Interviewer: What surface does this nanobody cover on its target, a carrier domain-containing protein from Anaerolineae?

The target sequence is: MDGKKLRCLRNARRCLANRKGSSIKKKDIKMDKKTIIEKLEKRIVSDILKEPGRTIAFDEALISSGLIDSFSMVDIALIVEDLFDVQIDDAELSADTFDTLDQLADLIQQRL

The starting nanobody is: QVQLVESGGGLVQAGGSLRLSCAVSGRIDDGDIMGWFRQAPGKEREFVATIRLIDNRALYADSVKGRFTISRDTAKNMVFLQMNSLKIEDTALYYCAVQGLRKGFPFFLAEFYDYWGQGTQVTVSS

A model of the two together, with the target as the first chain:
Amino acid sequence: MDGKKLRCLRNARRCLANRKGSSIKKKDIKMDKKTIIEKLEKRIVSDILKEPGRTIAFDEALISSGLIDSFSMVDIALIVEDLFDVQIDDAELSADTFDTLDQLADLIQQRL
Amino acid sequence: QVQLVESGGGLVQAGGSLRLSCAVSGRIDDGDIMGWFRQAPGKEREFVATIRLIDNRALYADSVKGRFTISRDTAKNMVFLQMNSLKIEDTALYYCAVQGLRKGFPFFLAEFYDYWGQGTQVTVSS
């Protein structure tokens, strides 16, 4: 896929945010870290691990433990964009940037 | 400890096809990631394709998506790169590599691959 299609996807996300033209920014106020972690955990265990009954502790190592490899980091970035409309760049897909749900939620919260 | 031998390179006309092979000897496990990189003269080594060995999931550089296919023969410990609709800009020395010792590092960056082959030349003529 060329870079023009990638830019269209980002523009579509911006258009989606505009459709929710409420004057009250409930997402910014109500998206606490616990909620972010719960949404991430649910999607990660179902979509990536394929183990819907499994739980992941908020401080459990994801990448350095081998639970999530660099391929699954691509899926995590897509899940984050889908759930929160937050972009994670390819250069940020490493254990140096985040290795736990807690750290990933921090990153997401900073970019909301 | 891990040795990689590429083969299948050669001269091909634009629009043609080639299949590269990478034979792996030594210790490798299903949690490892293998990739193909290429380097044209005077250019940086460039990510082409990668495969996760446990489930054969593949990821590709945008420039080759839809034209190249990476695959694995688990029994023979071999990885292949099927290259279709070849273009002049695909001309390069093609390398096979393994990211086994640095799990969790980016699959598209050559610096995080621990073992490399010597390369096989692909030349695409008009």

Designer: The modelled site spans short helices and neighbouring loops, mixing hydrophobic side chains with serines and aspartates. Every structure, gain, loss and tie here is a computational estimate, not a measurement. Numbering runs sequentially along each chain, without an antibody scheme.

Interviewer: The first trial is T50I+A58G in CDR2 with F105W in CDR3. The starting nanobody has no reliable placement, so its contacts are unknown. Could these edits weaken the interaction?

Designer: Yes, they likely weaken it, according to the prediction. The placement stays uncertain, so contacts cannot explain why.

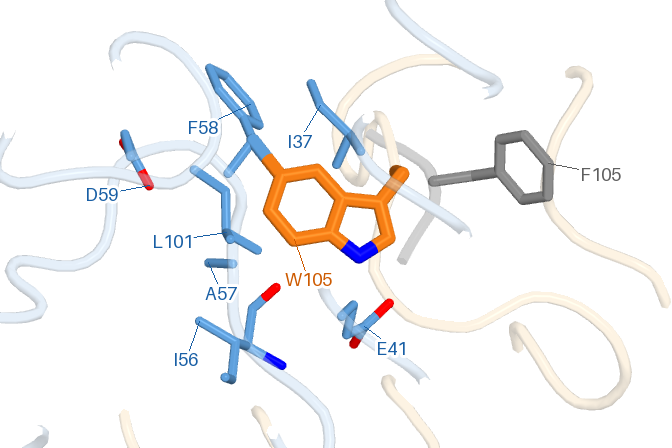
F105W is shown with target residues including I37, E41 and F58, with the old side chain gray, the new one orange and the target blue. The close-ups each come from a single predicted structure, whose polar contacts are dashed; some don't hold up in repeat predictions, and the text doesn't count them.

Interviewer: Verdict on Q99L+P106W+F107Q, all in CDR3?

Designer: Detrimental, as computed, again without dependable contacts. Replacing a rigid proline and its aromatic neighbour may change the loop's shape.

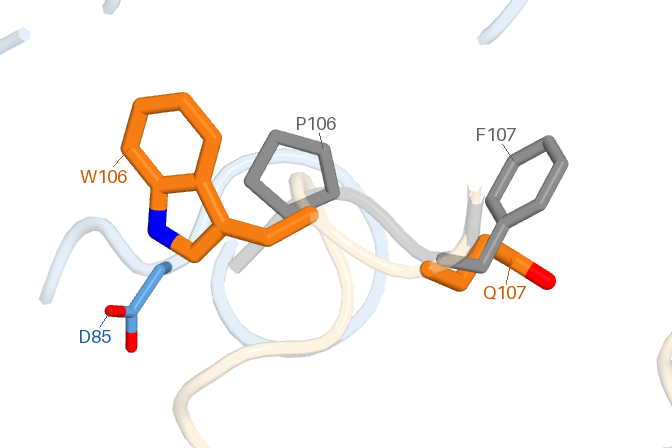
P106W+F107Q is shown with target D85.

Interviewer: A58I+F107Y enlarges a CDR2 side chain and adds a hydroxyl to a CDR3 ring. Can this variant out-bind the running best?

Designer: No, it is predicted to fall short. Its position is too uncertain to blame either the bulk or the hydroxyl.

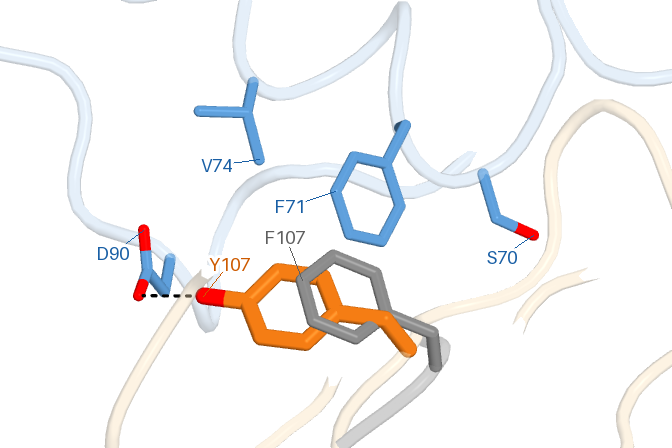
F107Y is shown with target S70, F71, V74 and D90.

Interviewer: How does G104S+P106A, in CDR3, affect the thermodynamic favourability of binding?

Designer: It is expected to go down, so the starting design stays. No trustworthy contacts emerge, but glycine and proline may support a turn that their replacements make less readily.

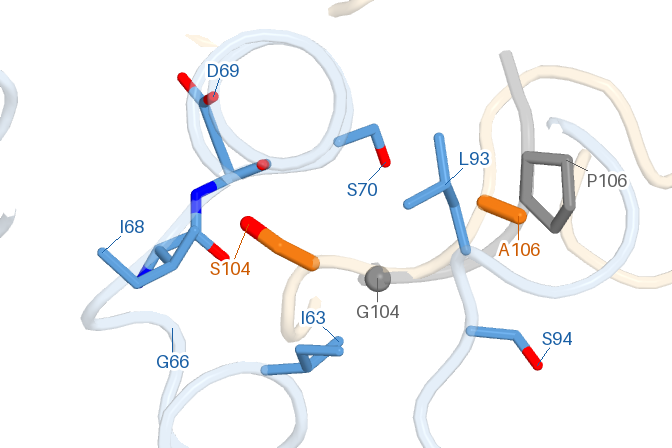
G104S+P106A is shown with target residues including I63, S70, L93 and S94.

Interviewer: Could I33A+F105L, shrinking side chains in CDR1 and CDR3, weaken the interaction?

Designer: Unlikely; it is predicted to strengthen it, and this becomes the running best. A credible binding arrangement appears, with A33 against target F71 and a backbone hydrogen bond from L105 to target S70. Smaller side chains may let the loops settle closer, though neither edit can take sole credit.

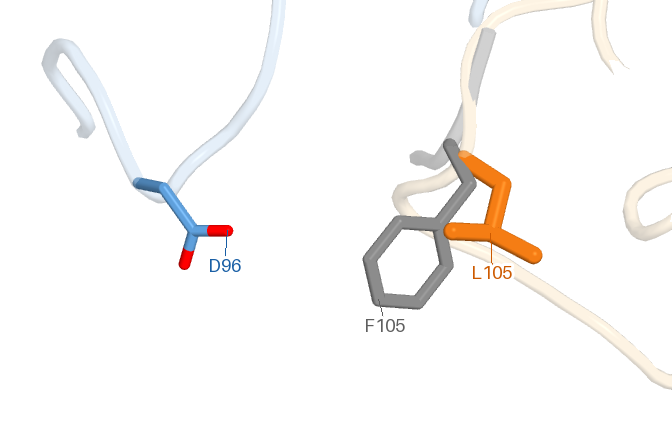
F105L is shown with target D96.

Interviewer: In CDR3, G100 has no lasting contact, while F108 rests against target D90. Verdict on G100A+F108L?

Designer: Detrimental in the prediction, and the placement becomes uncertain. Alanine may restrict a bend that glycine allows, but its effect cannot be separated from losing the ring.

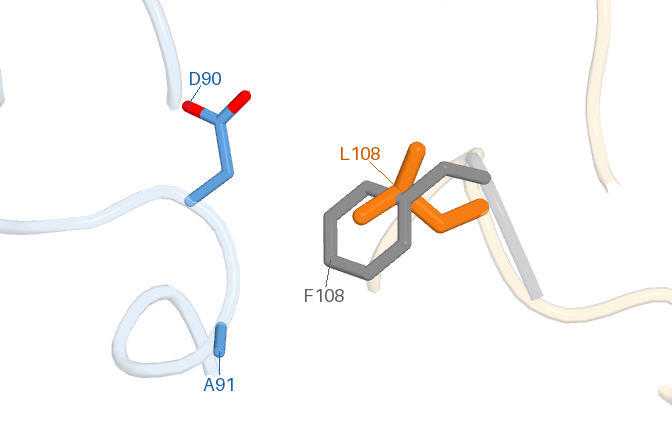
F108L is shown with target D90 and A91.

Interviewer: G104 grazes target I63, S94 and A95, and F112, also in CDR3, lies against target S70. Can the G104Y+F112L variant out-bind the running best?

Designer: No, its computed binding falls short, with no convincing fit. Tyrosine may be too large where glycine approaches the target's loops.

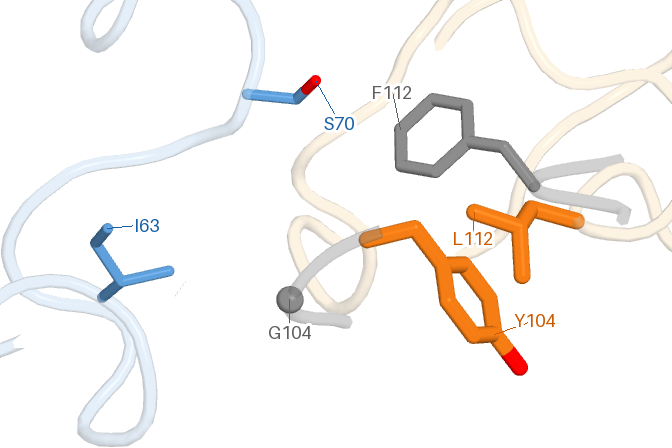
G104Y+F112L is shown with target I63 and S70.

Interviewer: R52 in CDR2 forms a salt bridge with target D69 and leans on target F71, while P106 meets target S94. How does R52L+P106L affect the favourability of binding?

Designer: It drops sharply in the prediction, leaving no clear arrangement. Leucine supplies neither arginine's positive charge nor proline's backbone constraint, and either loss could matter.

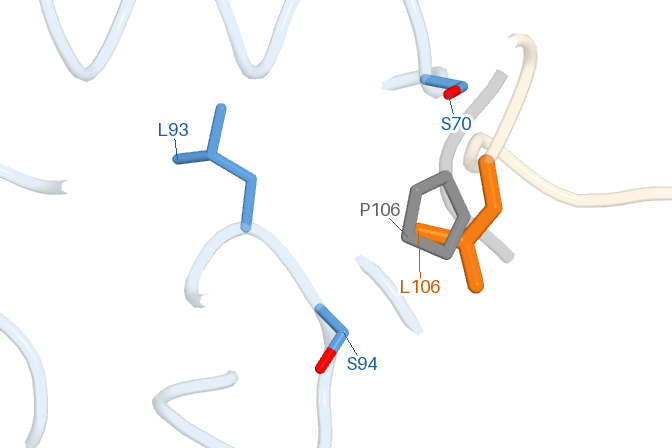
P106L is shown with target S70, L93 and S94.

Interviewer: L59 in CDR2 touches target F71, and G104 skims the target's loops. Could L59W+G104S weaken the interaction?

Designer: Yes, a large loss is predicted, and the contacts become unreliable. Tryptophan may crowd target F71, or serine may disturb the CDR3 turn.

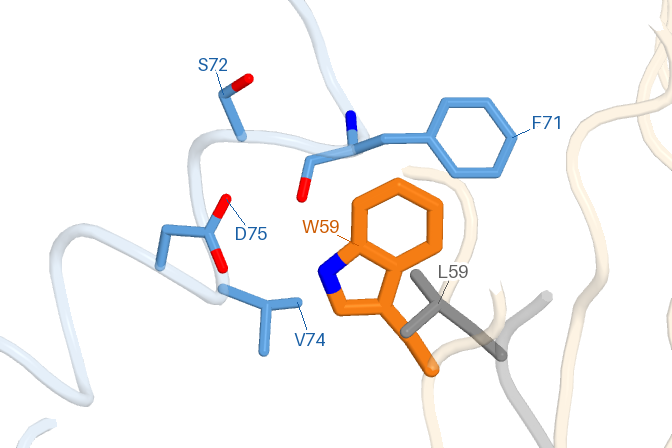
L59W is shown with target F71, S72, V74 and D75.

Interviewer: L105 has its backbone bond to target S70, and F108 contacts target D90. Verdict on L105F+F108L?

Designer: Strongly detrimental, as modelled, with no settled placement. Restoring phenylalanine at 105 may undo part of the earlier gain, although the accompanying edit clouds that reading.

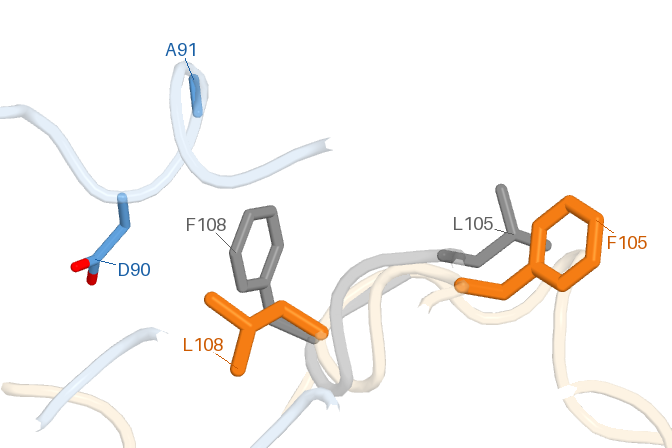
L105F+F108L is shown with target D90 and A91.

Interviewer: F107 sits against target S70 and V74, with a backbone hydrogen bond to that serine, which F112 also touches. Can the F107W+F112I variant out-bind the running best?

Designer: No, the prediction is roughly a tie, so the edits are not kept. The binder shifts: W107 reaches target S70, V74, D90 and L93, F108 gains target A91, and I112 only brushes target S70. Broader packing may offset the lost hydrogen bond and the lighter contact at 112.

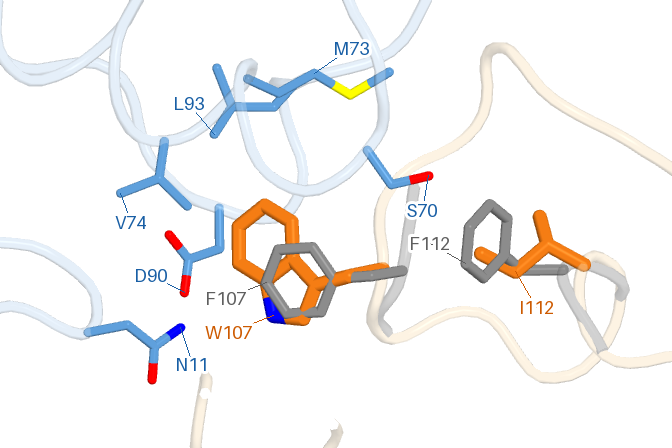
F107W+F112I is shown with target residues including S70, V74, D90 and L93.

Interviewer: L101 in CDR3 has no consistent partner, and F112 still rests on target S70. How does L101N+F112Q affect the thermodynamic favourability of binding?

Designer: It is computed to go up, giving a new running best. Q112 keeps the contact with target S70, and the binder shifts so that P106 meets target L93. L105 and F107 lose their earlier backbone hydrogen bonds to target S70, though F107 is bonded to that serine's main chain in the new arrangement. Polar amides may suit these positions better than greasy side chains, but the contacts give no clear explanation.

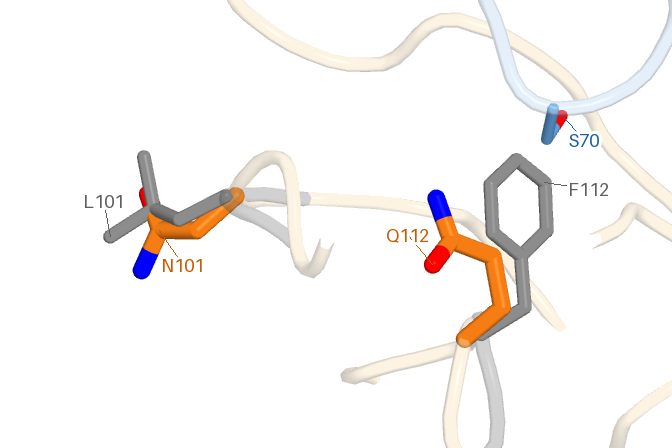
L101N+F112Q is shown with target S70.

Interviewer: Now Q99 hydrogen-bonds to target S70, and P106 nestles against target M73 and L93. Could Q99R+P106S weaken the interaction?

Designer: Yes, it is expected to weaken it greatly, and no reliable fit remains. Serine probably gives up proline's rigidity and hydrophobic packing, while arginine may be too long for position 99.

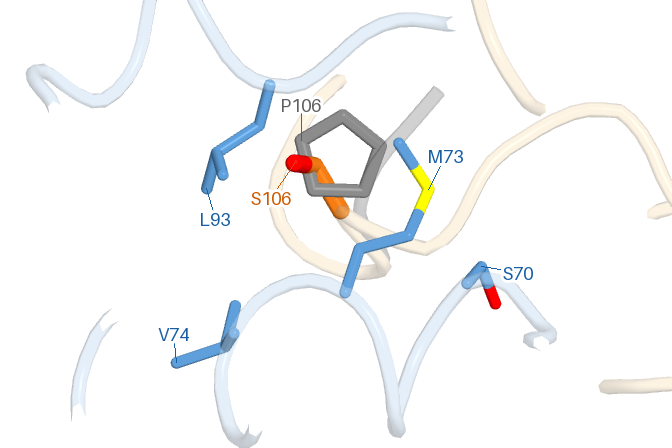
P106S is shown with target S70, M73, V74 and L93.

Interviewer: Besides its main-chain bond, F107 contacts target S70, F71 and V74, while F108 covers target V74 and D90. Verdict on F107T+F108N?

Designer: Heavily detrimental, by the prediction, with the placement in doubt. Smaller polar side chains probably cover the hydrophobic surface around target V74 poorly.

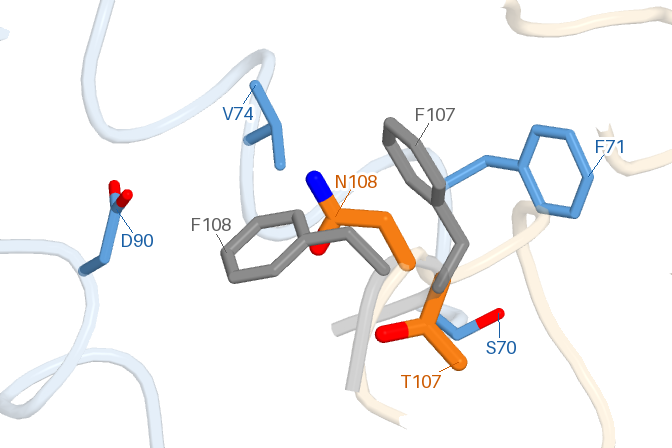
F107T+F108N is shown with target S70, F71, V74 and D90.

Interviewer: Q99D+F108L replaces the glutamine bonded to target S70 and the ring over target V74 and D90. Can this variant out-bind the running best?

Designer: Yes, it is predicted to, and both edits carry forward. D99 only grazes target S70, and L108 retains target D90. Elsewhere, L59 gains target V74, P106 gains target S94, and F107 gains target D90, so shorter side chains may let their neighbours pack more closely. F108L also appears in two losing trials, which suggests that its partners or background matter.

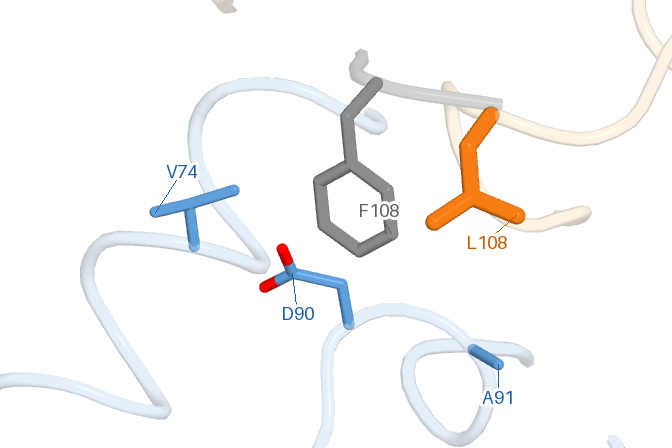
F108L is shown with target V74, D90 and A91.

Interviewer: I28T+G31I+M34V changes CDR1 residues that make no persistent target contact. How is the favourability of binding affected?

Designer: It rises in the prediction, making this the running best. The new residues also lack stable contacts, but R52 gains a hydrogen bond to target S72. The benefit may be indirect, with a reshaped CDR1 helping to position CDR2.

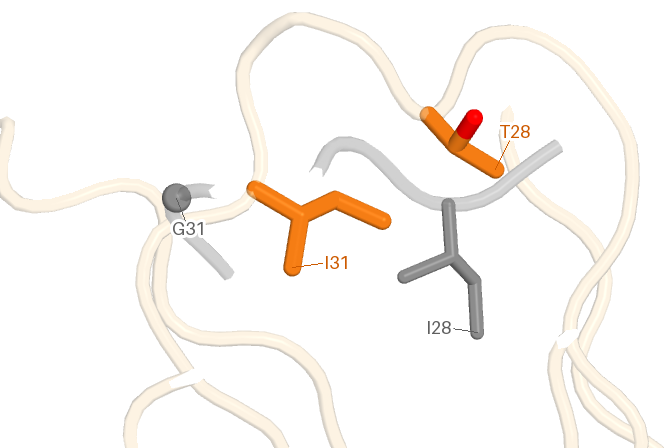
I28T+G31I is shown with no target residue near enough to draw.

Interviewer: In CDR2, I51 brushes target F71, while R52 engages target D69, F71 and S72. Could I51M+R52N weaken the interaction?

Designer: Yes, the computed loss is large, and the arrangement becomes uncertain. Short, neutral asparagine cannot form the salt bridge. Both trials replacing R52 fare badly, which points to the arginine, although each includes another edit.

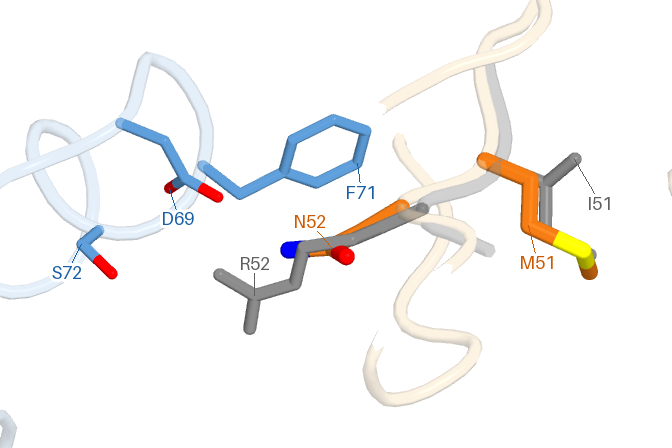
I51M+R52N is shown with target D69, F71 and S72.

Interviewer: Which design is best overall?

Designer: The one carrying I28T+G31I+I33A+M34V+Q99D+L101N+F105L+F108L+F112Q. It is predicted to bind far better than the start, with a confidently modelled interface.

Its sequence is: QVQLVESGGGLVQAGGSLRLSCAVSGRTDDIDAVGWFRQAPGKEREFVATIRLIDNRALYADSVKGRFTISRDTAKNMVFLQMNSLKIEDTALYYCAVDGNRKGLPFLLAEQYDYWGQGTQVTVSS

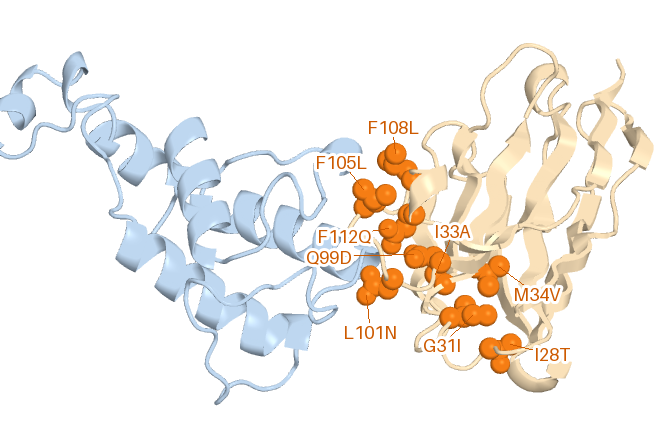
The final complex is shown with the target pale blue, the binder pale orange and side chains that differ from the start as orange spheres.

Interviewer: What does this target want from a binder?

Designer: The predictions favour surrounding target F71 with binder A33, T50, L59 and the long side chains of R52 and R57. Those arginines also complement the nearby acids, R52 pairing with target D69 and R57 with target D75. Binder D32 lies close to target D69, a possible repulsion that no trial examines.

In CDR3, they favour glycine at 104, whose backbone bonds to that of target A95, and proline at 106, against target A91, L93 and S94. Position 107 appears to suit an aromatic ring over target V74 and D90, with leucine sufficient at 108. Leucine at 105 and polar residues at 99, 101 and 112 accompany gains, with N101 ending up against target D69.

The predictions disfavour variants that remove the charge at 52, enlarge 59 or 104, replace the proline at 106, or make both 107 and 108 small and polar. Every trial combines edits, so each preference for a single position remains an inference.